Side-chain replacements in a nanobody against a bacterial DUF4926 protein

The target is a bacterial DUF4926 domain-containing protein, possibly just one domain of it: MNFKELETVVLNRDLPEHRLRQGDLGAVVHVYEPDGLEVEFVSASGKTEALVTLKSSDVRAVADGDLVAVRRLDRSA

The binder starts as this nanobody: QVQLQESGGGLVQPGGSLRLSCAASGSTVSDLSMGWYRQDPGKGRELVALITTIGETEYAGSVKGRFTISRDNAKNTVYLEMSSLKPEDTAVYYCNAHRFGSGGLLLIFWGQGTQVTVSS

Residues are numbered sequentially along each chain, not by an antibody scheme. Every structure and binding outcome here is predicted by computation, and none is measured.

The site lies mostly on the target's strands. It mixes hydrophobic L6, A27, V29, V42 and L51 with polar T8, H30 and Y32 and acidic E38 and E40, and it includes a loop carrying K47 and T48. The binder's CDR1 reaches target E40, its CDR2 stretches from that loop to Y32, and its CDR3 covers L6 and A27. Each step modifies the current lead, initially the starting design, and is compared with it.

What happens with S33A in CDR1 and G104N in CDR3? Predicted binding is much weaker. Binder S33 had hydrogen-bonded to target E40, while G104 only grazed target L25 and V68. Alanine has no hydroxyl to offer the carboxylate, a plausible cost, but the new complex cannot be placed reliably and either replacement could be responsible.

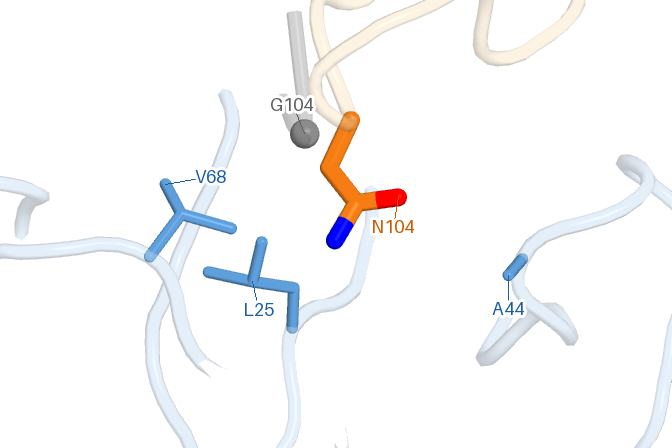
G104N near target L25, A44 and V68, with the old side chain gray, the new one orange and target residues blue. Here and below, any dashes link polar atoms that lie close in one sampled model; the text goes by what most predictions agree on, which may be fewer bonds.

How do I54Y and E56R fare in CDR2? They are predicted to impair binding. Binder I54 lay against target K47 and T48, and E56 against L51. Both new side chains are larger, and arginine reverses a charge, but without a dependable model of the complex the cause stays open.

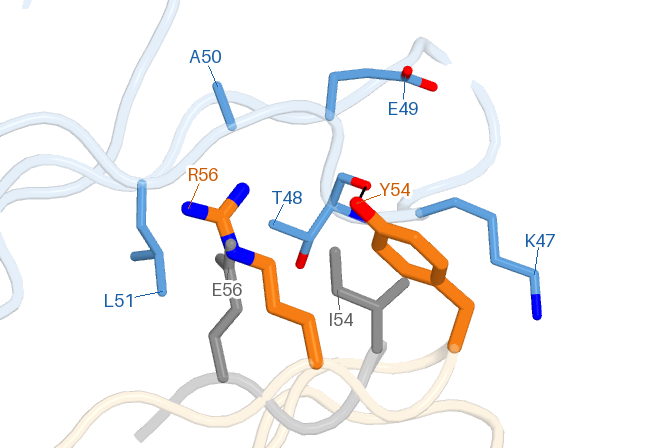
I54Y and E56R beside target K47, T48 and L51.

What about T52V with E58W, also in CDR2? Predicted binding is stronger, and this becomes the current lead. Valine swaps threonine's hydroxyl for a methyl, keeps the contact with target T48 and adds one with E40. Binder E58 had sat close to target E38, negative charge beside negative charge. Tryptophan still meets H30 and E38 and hydrogen-bonds to Y32, but is uncharged. Relief from repulsion is a reasonable inference, though valine may contribute too.

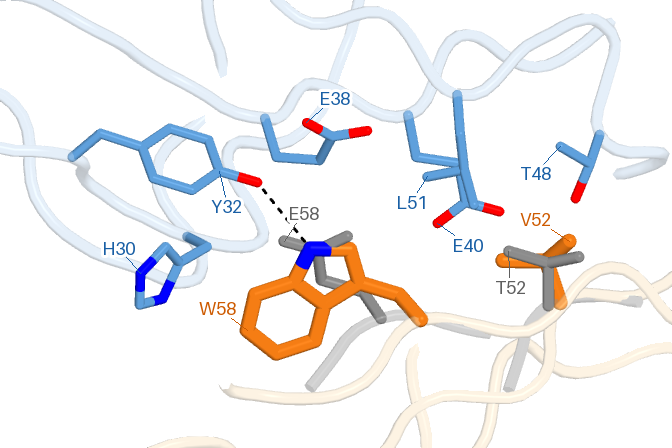
E58W and T52V among target H30, Y32, E38, E40 and T48.

Where does E56Y take the current lead when paired with L106V in CDR3? Predicted binding is weaker. Tyrosine gives up the contact E56 had with target L51 and finds no lasting partner. The shorter valine keeps target A27 but trades L6 for T8, and the binder's framework W110 also leaves L6. Thinner cover over these target leucines may outweigh a new backbone hydrogen bond from binder G104 to T8.

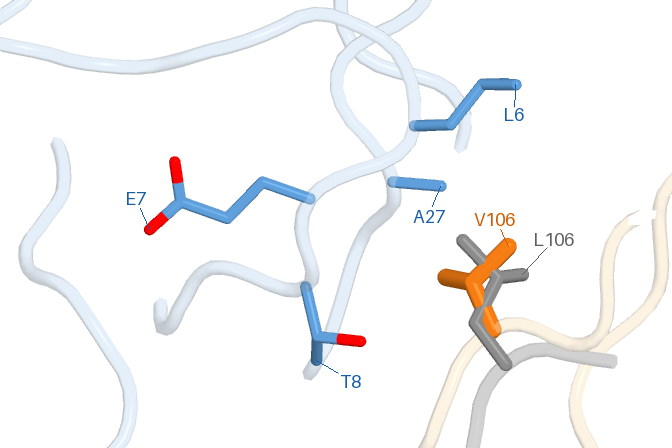
L106V near target L6, T8 and A27.

Suppose the replacements are S33T and G104S? They are predicted to improve binding and are carried forward, alongside V52 and W58. Threonine keeps the hydrogen bond to target E40 and, with its extra methyl, also nestles against it. Where glycine only skimmed the surface, S104 touches target V62 and hydrogen-bonds through its backbone to T8. That bond also appeared with glycine in the previous step, so it does not require serine. Both additions seem to tighten the fit, and their shares cannot be separated.

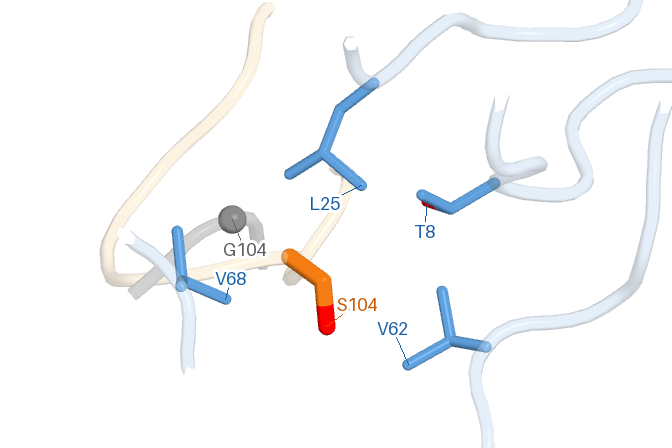
G104S with target T8, L25, V62 and V68.

What follows from V52F and S104N? Predicted binding is far weaker. Phenylalanine keeps target E40 and reaches V29 and L51, but loses T48. Asparagine exchanges the T8 bond and V62 for L25 and V68. Binder W58 also slips off target Y32 and E38, suggesting that added bulk shifts the interface. A new salt bridge from binder D31 to target K47 does not compensate.

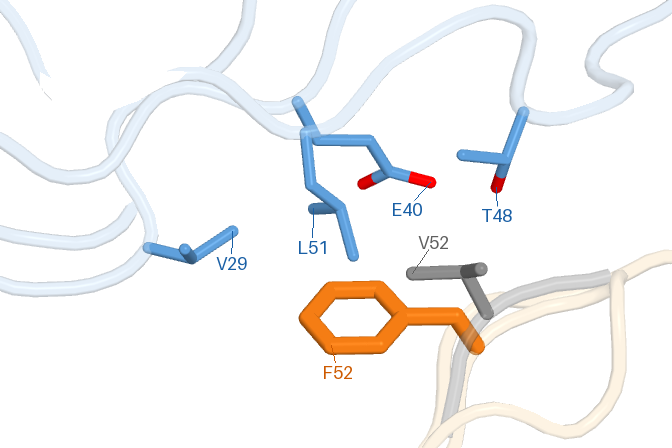
V52F among target V29, E40, T48 and L51.

How does the current lead respond to V52T and W58L? This pair is predicted to impair binding. Restoring threonine drops the contact with target E40. Leucine retains only E38, losing H30 and Y32, and cannot donate a hydrogen bond as tryptophan's ring nitrogen can. Removing the acid at binder position 58 may therefore be only part of what tryptophan offers.

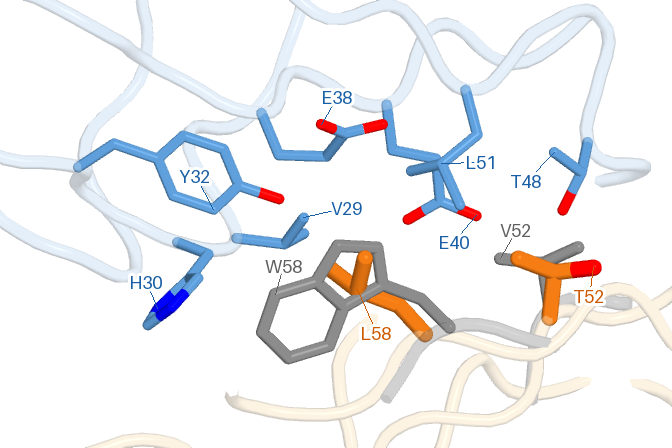
W58L and V52T near target H30, Y32, E38, E40 and T48.

What do S104A and L106E do in CDR3? They make predicted binding much weaker. Alanine loses the bond to target T8 and the contact with V62. Binder L106 had covered target L6 and A27, whereas glutamate holds nothing consistently. A carboxylate is costly to bury against such nonpolar side chains, which likely explains some of the decline.

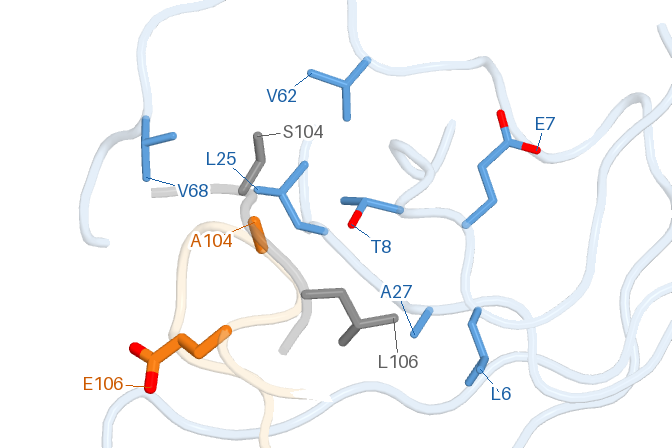
L106E and S104A near target L6, T8, A27 and V62.

And I54V together with N96L in CDR3? Predicted binding is again far weaker. Binder I54 rested on target T48, and N96 only brushed L6. No trustworthy arrangement emerges for the new pair, and those modest former contacts do not explain so large a drop.

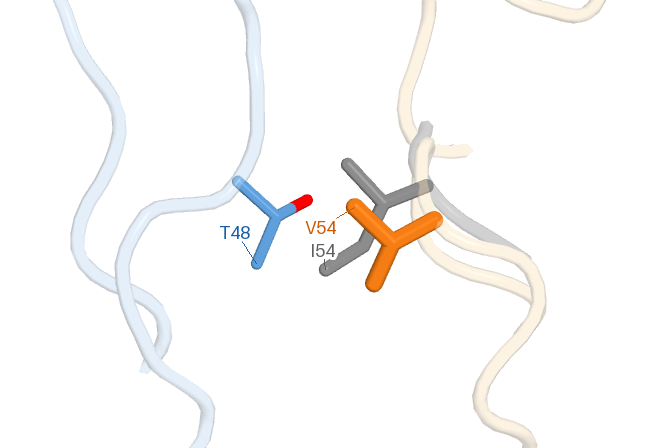
I54V next to target T48.

What comes of T53L in CDR2 with I108L in CDR3? They are predicted to impair binding severely. Binder T53 had hydrogen-bonded to both the backbone and side chain of target T48, and I108 lay on L6. Leucine removes T53's hydroxyl, making that the more obvious suspect, but the complex is too uncertain to clear the subtler change at 108.

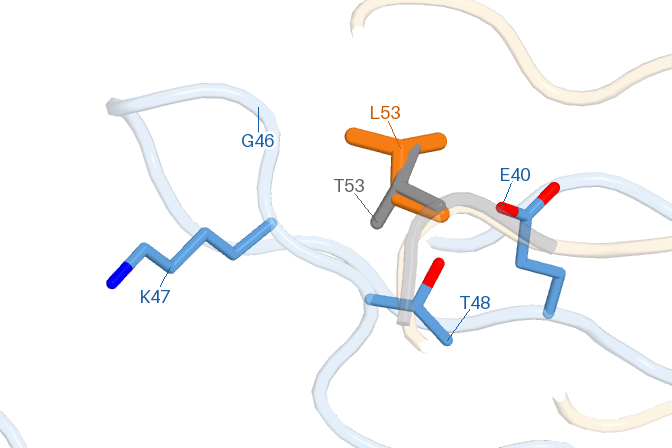
T53L beside target G46, K47 and T48.

What if I54V is combined with E56Y? Predicted binding is weaker. Valine, one carbon shorter, now hardly reaches target T48, tyrosine again fails to hold L51, and binder V52 loses target E40. CDR2 appears to sit more loosely. The decline is smaller than when I54V accompanied N96L, which casts suspicion on N96L.

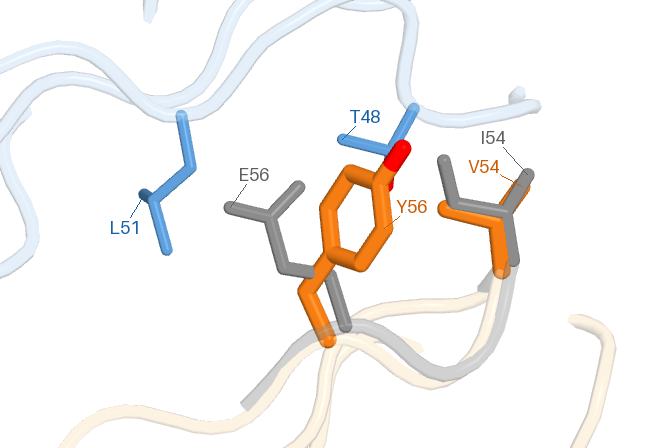
I54V and E56Y by target T48 and L51.

How do V52N and N96V turn out? Predicted binding is much weaker, and the binder's placement becomes uncertain. Asparagine puts a polar amide where valine fitted against target E40 and T48. Binder position 96, at the edge of target L6, undergoes the opposite change, from polar to hydrophobic. Either could be the trouble.

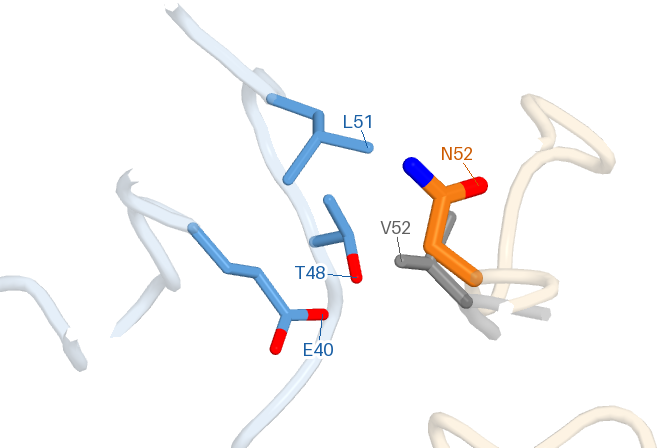
V52N near target E40, T48 and L51.

What is the effect of V52T with W58I? It is predicted to impair binding. Threonine again loses target E40, though it now touches L51. Isoleucine meets E38 and L51 but, like leucine, leaves H30 and Y32, so the broad indole seems better suited there. Because both aliphatic replacements came with V52T, their own cost is not isolated.

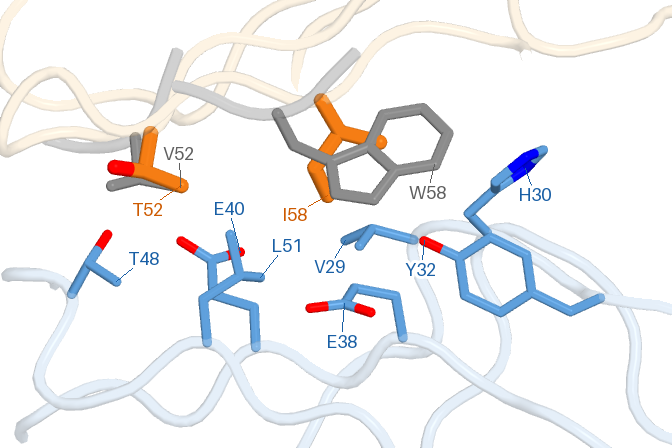
W58I and V52T among target H30, Y32, E38, E40 and L51.

Where do T53S and N96L leave things? Predicted binding is far weaker. Serine preserves threonine's hydrogen bonds to target T48. L96 makes no persistent target contact, binder H98 loses target L6, and W58 loses Y32. Every hydrophobic replacement of N96 has accompanied a large drop, so this asparagine may help support CDR3, although it was never changed alone.

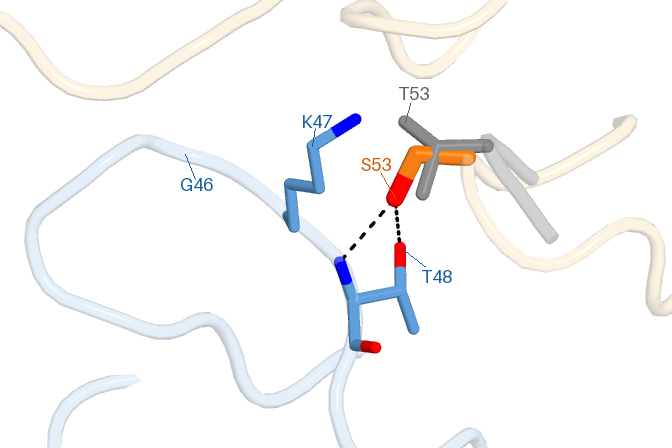
T53S beside target G46, K47 and T48.

What happens with L50Y in CDR2 and G103Y in CDR3? They are predicted to impair binding greatly. Y50 meets target V29 and L51 just as leucine did, and Y103, like glycine, stays at the fringe near V68. Meanwhile binder W58 loses target E38, and S104 loses its bond to T8. The rings gain no new partners and may displace their neighbors, or the loop may need glycine's flexibility.

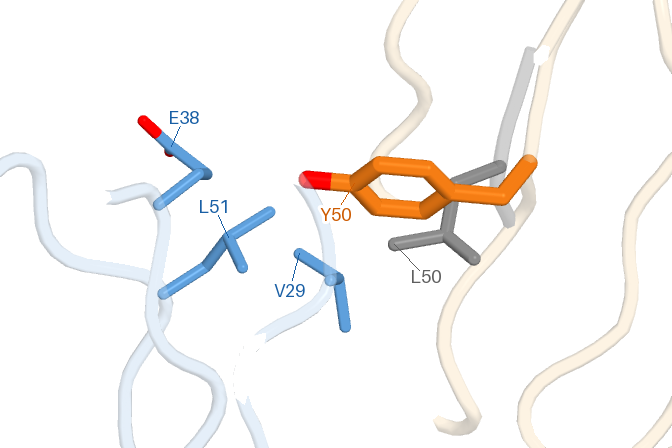
L50Y near target V29, E38 and L51.

How about V52I and S104E? Predicted binding is weaker. Glutamate keeps the backbone bond to target T8 and the contact with V62, and adds L25. Isoleucine keeps T48 but trades E40 for L51, and neighboring binder T53 loses part of its hydrogen bonding to T48, although T33 gains a bond there. This suggests crowding in CDR2, but the new charge at 104 could also matter.

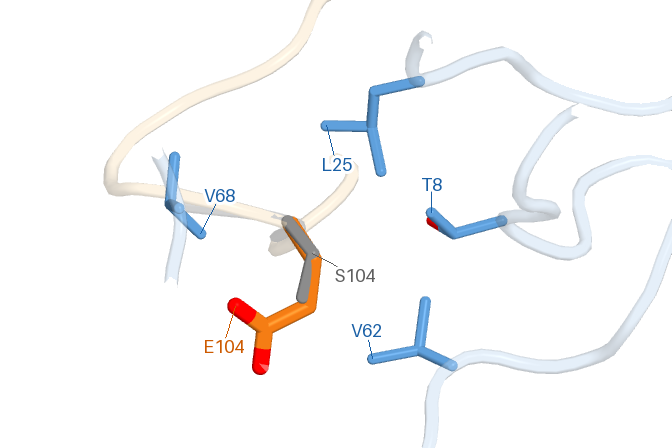
S104E with target T8, L25, V62 and V68.

The best design overall comes from the fifth step and carries S33T, T52V, E58W and G104S: QVQLQESGGGLVQPGGSLRLSCAASGSTVSDLTMGWYRQDPGKGRELVALIVTIGETWYAGSVKGRFTISRDNAKNTVYLEMSSLKPEDTAVYYCNAHRFGSGSLLLIFWGQGTQVTVSS

Its predicted binding is much stronger than that of the starting design, and its modelled interface is moderately confident.

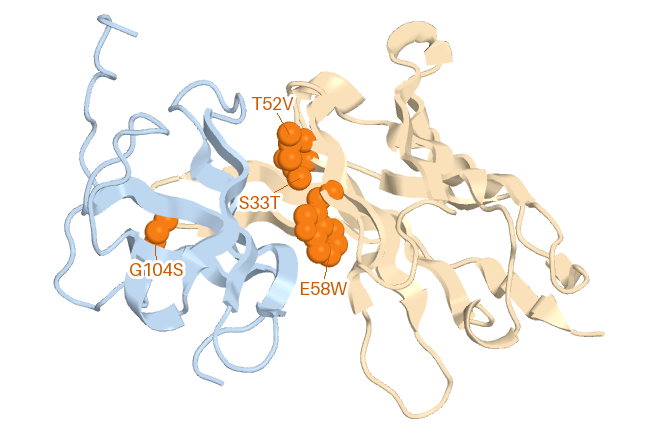
The final complex, with the target pale blue, the binder pale orange and the side chains that differ from the start as orange spheres.

So what does this target want from a binder? Since replacements came in pairs, each preference is an inference. The predictions favor hydrogen-bond partners for target E40, supplied by binder T33 and H98, and a small hydroxyl side chain at binder 53 facing target T48. They favor compact valine at 52, and at 58 an uncharged aromatic that spans target H30, Y32 and E38 while hydrogen-bonding to Y32.

They also favor hydrophobic cover: binder L106, I108 and W110 over target L6, F100 over A27 and V42, L50 over V29 and L51, and I54 against T48. Binder E56 keeps a contact with target L51 that tyrosine loses, and small serine at 104 fits by target T8 and V62.

The predictions argue against an acid beside target E38 or at binder 106, extra bulk at binder 50, 52, 103 or 104, and hydrophobic substitutes for binder N96, even though that residue scarcely meets the target.